Side-chain changes in a minibinder against a bacterial esterase

The target is an esterase from Pseudomonadota, and the sequence used here may be one domain of the protein. Its binding site is made mostly of loops and mixes hydrophobic side chains, charged side chains and exposed backbone.

Target sequence: MNRRQFCLTAALALSACALPRAKQTARTQRAFIIHGWGATPDDHWFARLSAGLKARGYNVDVPALPDSRHADFQAWQRTLAEHIGMPQPDDLFIAHSLGNISLLHYLSHTRPPEIGGLVLVSGFAGKLPRLPEIEGYSIDRYVGQARLDLPAVRRMTANIACIISANDPIVAPAESMKLANALGARVITVPDAGHFLASDGFTELPQAWQALDGFANKAVLRIRPQPKAT

Starting binder, 85 residues: MTLDERLELTYEMFQIGMIMALKGFKYKKKQGKYTPEDEREHKELVAAFEAYEAAYLAGDKALTEEKGEALKKPFEKALAKFFHI

Structure prediction before any mutation:
């Protein structure tokens, strides 16, 4: 696996900084949906949210994080770099579970001065020692590689929402609440969502729209109006 | 970590995995994708976990470890299918 920087070769160093690689549509606001461990972009609620955001005019990307049942931390970070590049001031990010760790690490290290907003579903910021190993894989070994700068992420945007399931058996709600408090996030609690999986009944996520509707346009530099809410 | 603490953490770990596995099998039934092989695996998993849980709740530490060992293979197989985070 190549551990090179997010930028291309030295021949592009100055020009690449002036021309963001991942942002190629004029004026179109970008949205990213970051899946968790064991998932693909087509699982659970990701495809339906992506379709809804596209219908609202967003340039939506749902990165397929490689080998997600045997997630390699550096490979996931490289995939995020390939898809996101330098985060932009109006970028929206929606992440599920381990995808939160991956995204928050990426933001902590690319350090954009501003982003458009974060929707963090069943998020957590630390190890979960009660989880089983899966085919010899330790989730906590992945988590241990992350270095999160939550105060820095909090300064990037006021538009932060955490969506928490009160009966989540995988990520205890207290862990998601700890993350929300560290980020100063608005909290949306769902009493019986499990882990927000398709097997929990989540093939769409109306709470993501609730979160997005609550975001301040001023803080995200005029997020495009959402047809359903208006 | 004491033996009692280790047994309790192991029990909690199995409980988490069982919740995920049982929801996974239920979901396959809802989709019409629940096969005779799934039914055999589902029944084997439940029987193994019930034997393990009975030993744990009875406080029989040696039997708990024995039944926990027997539970590992069907448990790992179910997690490979159904675990997500």

The binder meets the site with helix 1, helix 3 and its C-terminal tail. All structures and outcomes here are computed predictions, and nothing has been measured.

The first variant is M13→Q, in helix 1, where the methionine rests against target P132. It comes out ahead in the prediction and is kept. The glutamine hydrogen-bonds to the backbone of target P129 and lies along R130, L131 and P132, although the binder's tail loses some contacts. An amide probably suits this loop because it can pair with exposed backbone.

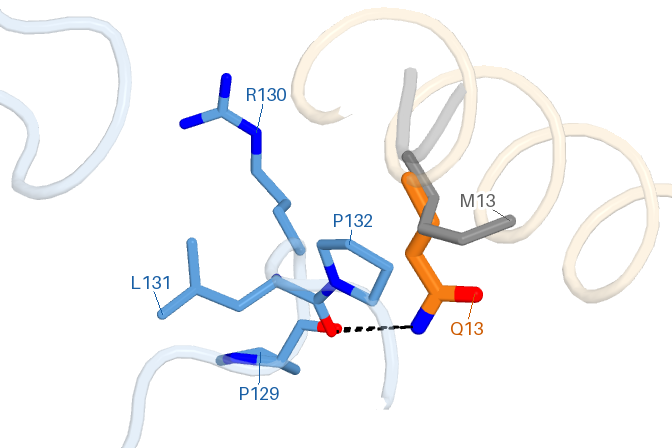
M13→Q beside target P129 to P132, with the old side chain gray, the new one orange and target residues blue. Throughout, dashed lines are the polar contacts of just the one model drawn; a bond that most other predictions lack is treated as absent in the text.

E12→R reverses the charge of a helix 1 glutamate that forms a salt bridge with target R130. Predicted binding is essentially unchanged, and E12 stays. The arginine still lies against R130 despite their like charges, which suggests that the salt bridge contributes little.

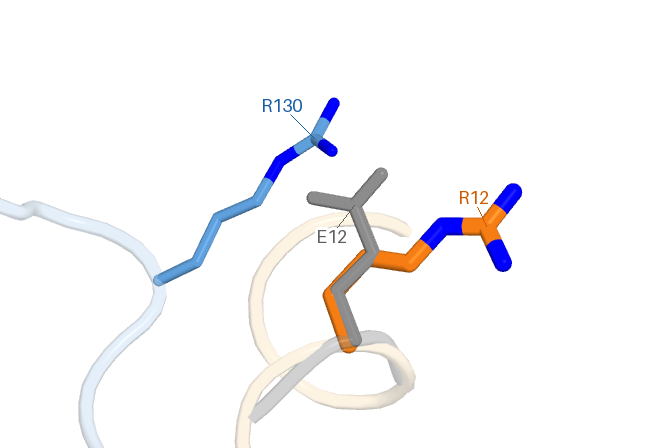
E12→R beside target R130.

M20→V/I85→V shortens two side chains. M20 in helix 1 touches target I170, while the terminal I85 sits among target W37, L131, I139 and I170. The pair outperforms the best design so far in silico, and both changes carry forward. V20 still meets I170, and V85 regains backbone hydrogen bonds to target S97 and L98 and contact with F124. The smaller terminal residue may seat better, though neither change is tested alone.

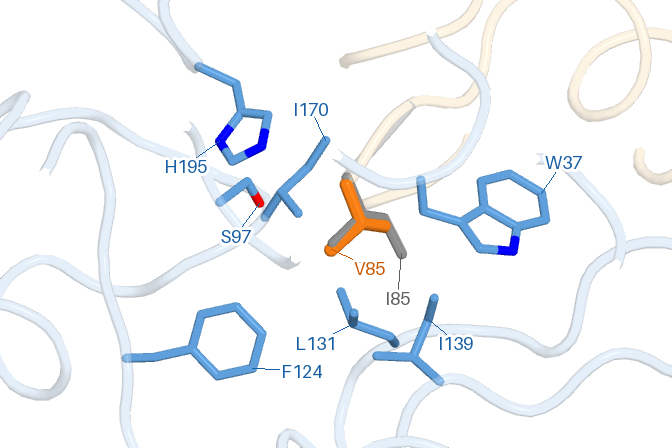
I85→V among target W37, S97, F124, L131, I139 and I170.

F75→M/V85→T replaces a helix 3 ring lying on target P132, along with the valine in the pocket around target F124. Predicted binding is much weaker. M75 makes no lasting contact, and T85 hydrogen-bonds to the backbone of target W37 but loses the valine's hydrophobic contacts. A hydroxyl may be a poor match for this pocket, and the missing ring could also matter.

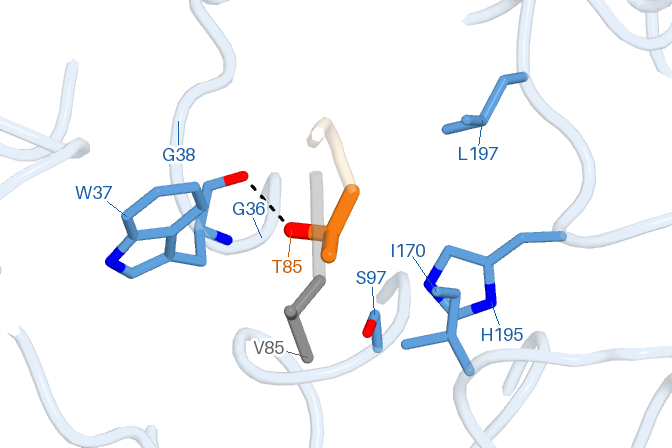
V85→T near target W37, S97, I170 and H195.

I16→Y puts an aromatic ring in helix 1, where isoleucine touches target R130 and L131. The change is computed to be unfavorable. The tyrosine hydrogen-bonds to target R130 and reaches P169, but it leaves L131, and binder Q13 loses its hold on target L131 and P132. The added bulk seems to cost more than the new bond returns.

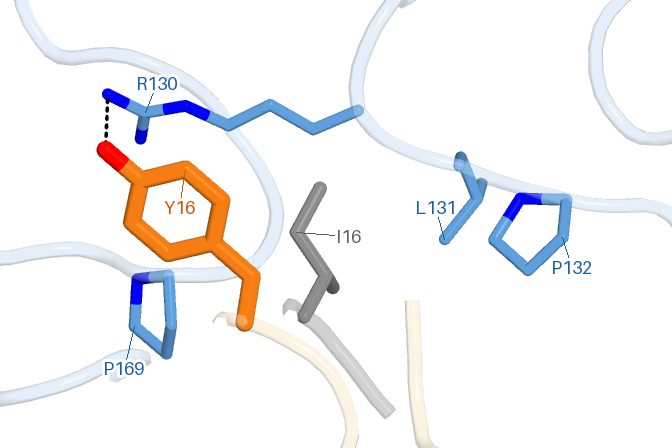
I16→Y with target R130, L131, P132 and P169.

V85→W enlarges the residue that contacts target F124, L131, I139 and I170. This variant falls far behind in the prediction. Tryptophan touches more of the pocket, yet the backbone hydrogen bonds to target S97 and L98 disappear, and binder Q13 and H84 also lose contacts. The large ring probably keeps the tail from seating properly.

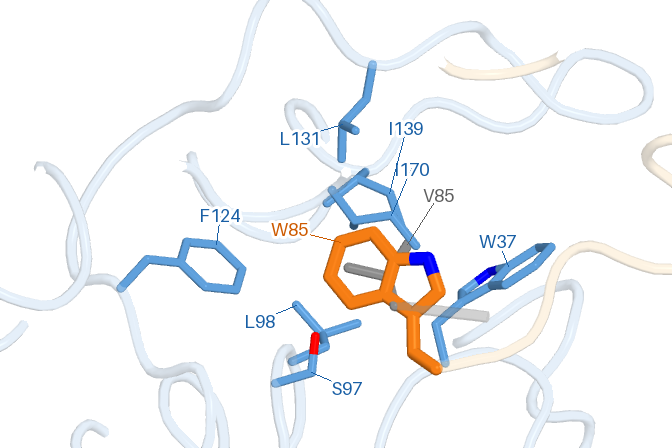
V85→W among target W37, S97, L98, F124, L131, I139 and I170.

In E12→N/I19→R, the original helix 1 residues pair with target R130 and rest on target P169, respectively. The variant underperforms in silico. Each new side chain only grazes its former partner. Since position 12 tolerates charge reversal, the lost hydrophobic contact at position 19 is the likelier cause.

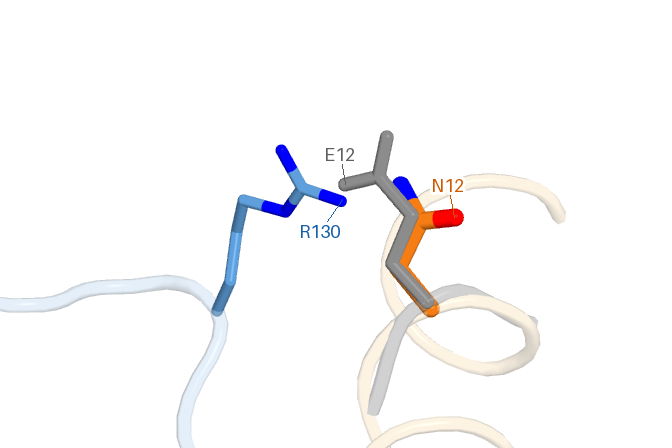
E12→N beside target R130.

F83→P/H84→Y alters the tail, where F83 lies against target P132, I134 and I170, and H84 against target H44 and L197. Binding is predicted to be weaker. The proline only brushes the target, while the tyrosine takes over target I134 and I170 and hydrogen-bonds to the backbone of P132. It appears to be an incomplete substitute for the phenylalanine, and it leaves the histidine's contacts behind.

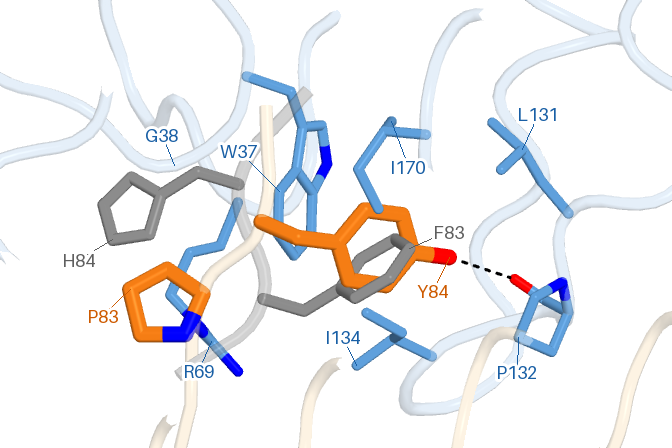
F83→P/H84→Y with target W37, R69, L131, P132, I134 and I170.

Q13→Y/Y27→N changes the glutamine bonded to the backbone of target P129 and L131, and a helix 1 tyrosine lying on target A198 and S199. The pair is computed to be strongly unfavorable. The binder cannot be placed reliably on the target, so there are no contacts to explain the result or to separate the two changes.

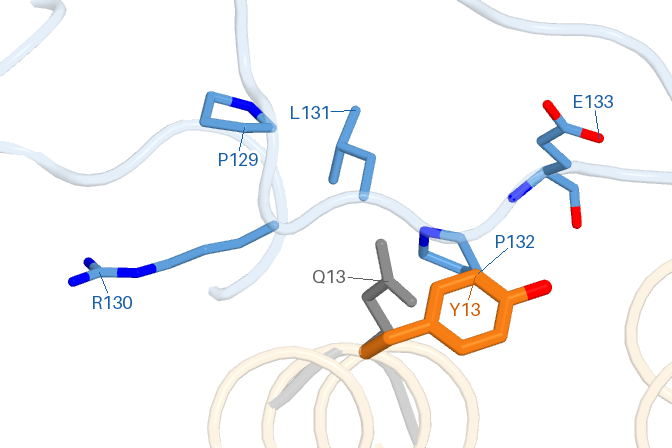
Q13→Y, overlaid on the earlier design's pose, beside target P129 to E133.

V20→L/F83→E changes two residues that touch target I170, with F83 also covering target P132 and I134. It underperforms by a wide margin in silico. L20 keeps its contact, but E83 only skims target G38 and R69, and binder Q13 loses target L131. Replacing a ring with a charge on this hydrophobic patch is the likely problem.

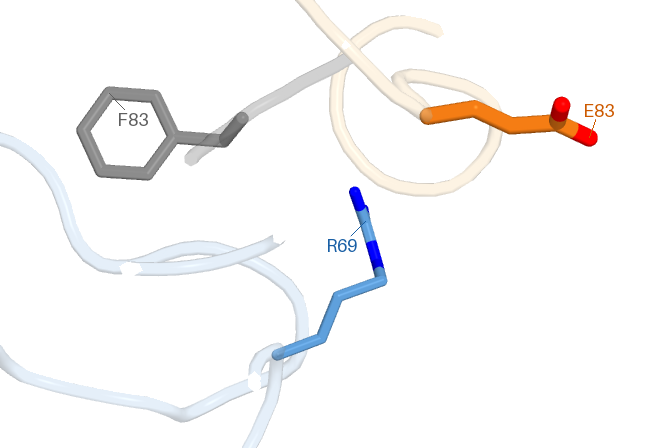
F83→E near target R69, with the old binder overlaid on the new pose.

L9→E/H84→S replaces a helix 1 leucine resting on target R130 and the histidine against target H44 and L197. The variant comes out behind in the prediction. E9 finds no steady partner, despite the nearby arginine. S84 keeps target L197 and bonds to the backbone of W37, but loses H44. Lost packing at either position could be responsible.

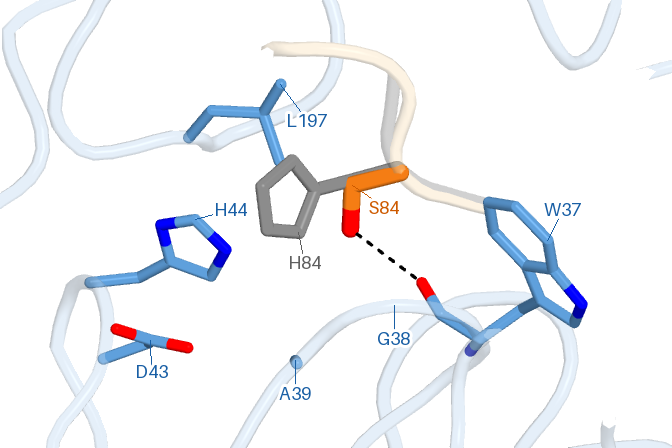
H84→S among target W37, D43, H44 and L197.

L9→W/Q13→I changes the same leucine on target R130, together with the glutamine that bonds to the surrounding loop. Predicted binding weakens. W9 shifts to target P129, while I13 touches target R130 and P132 but cannot make side-chain hydrogen bonds. This fits a preference for the amide at position 13, although the tryptophan may contribute.

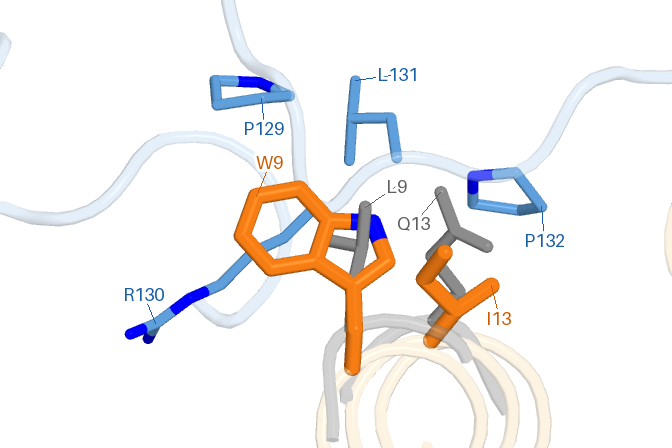
L9→W/Q13→I beside target P129 to P132.

E76→D shortens an acidic helix 3 residue that has no consistent contact with the target. The prediction comes out about level, so E76 stays. The aspartate finds no partner either, which probably explains the lack of effect.

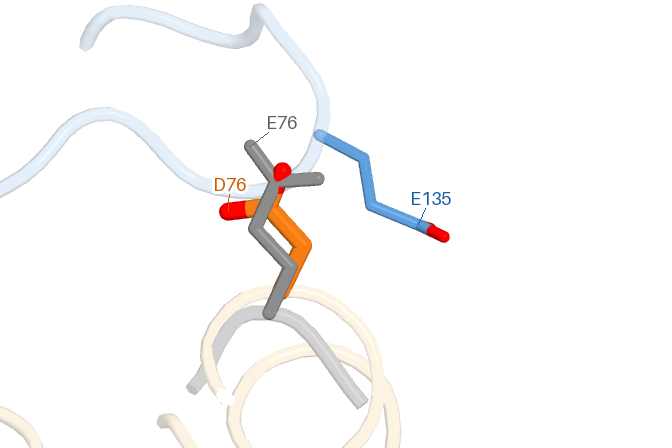
E76→D near target E135.

V20→M/E76→D combines that change with a return to methionine where valine touches target I170. Predicted binding is stronger, and both changes are kept. M20 still contacts I170, D76 now touches target E135, and the backbone of binder K81 bonds to target R69. Because E76→D alone is neutral, the methionine probably matters, either by itself or together with D76. That also hints that V85 drives the earlier gain from M20→V/I85→V.

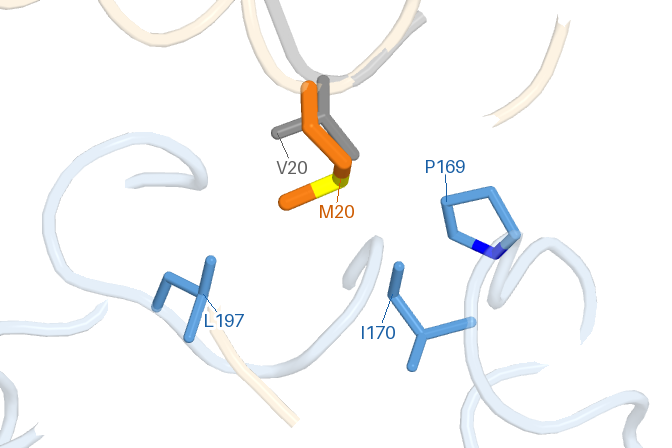
V20→M with target P169, I170 and L197.

Q13→F/L79→Q replaces the backbone-bonding glutamine and a helix 3 leucine lying on target P132 and I134. The variant lands far behind in the prediction. F13 touches only P132, while Q79 keeps I134 but leaves P132, as do binder F75 and F83. Lost hydrogen bonds and a loosened cluster around the proline may both contribute.

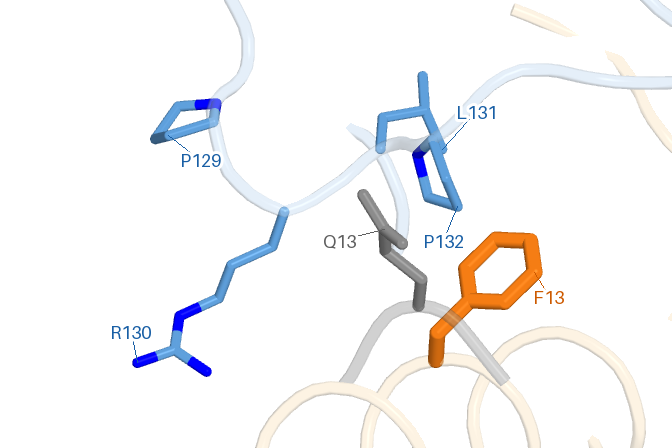
Q13→F beside target P129 to P132.

L9→E/F75→L changes the leucine on target R130 and the ring on target P132. The combination is computed to be unfavorable. E9 only grazes target P129, and L75 makes no steady contact. Both positions lose their packing, and either loss could explain the result.

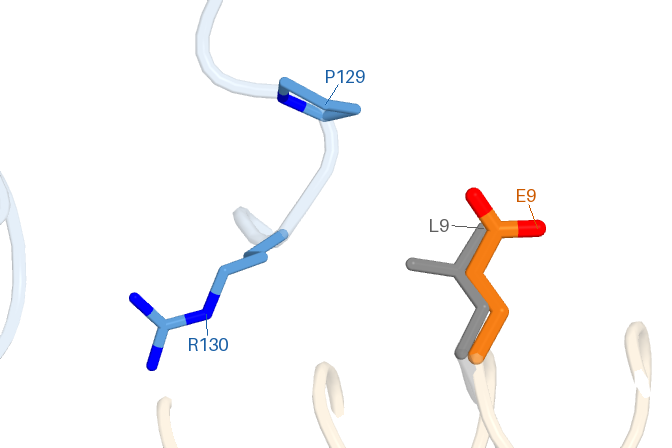
L9→E near target P129 and R130.

The best design overall carries M13→Q/E76→D/I85→V, and its predicted binding is much stronger than that of the start, with a confidently modelled interface.

Final sequence: MTLDERLELTYEQFQIGMIMALKGFKYKKKQGKYTPEDEREHKELVAAFEAYEAAYLAGDKALTEEKGEALKKPFDKALAKFFHV

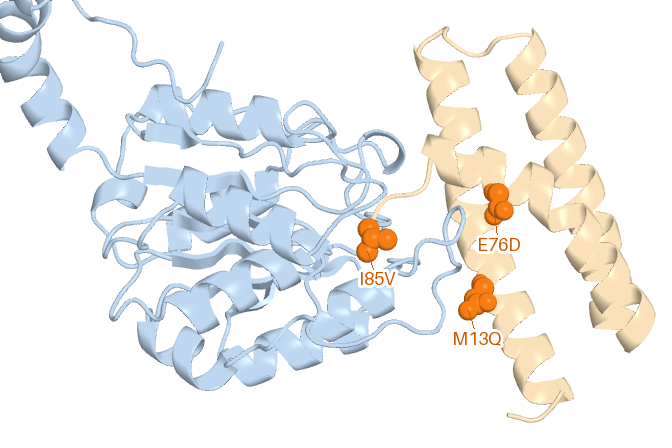
The final complex, with the target pale blue, the binder pale orange and the side chains that differ from the start as orange spheres.

The predictions favor a binder that holds the target's P129 to P132 loop with both hydrogen bonds and hydrophobic packing. Glutamine at binder position 13 pairs with the loop's backbone, isoleucine at 16 fits better than tyrosine, and binder F75, L79 and F83 gather around target P132. At position 85, a small hydrophobic residue such as valine fits the pocket while its backbone bonds to target W37, S97 and L98.

Binder L9, I19, M20, Y27 and H84 supply the surrounding contacts, though the evidence for them, as for the cluster on the proline, comes from paired changes. The charge at position 12 seems to matter little, and aspartate at 76 is favored only in combination with M20. The predictions argue against bulk at 16 or 85 and against removing the amide at 13. Less directly, they also disfavor a polar residue at 85 and polar or charged replacements for the hydrophobic contacts, especially at 83.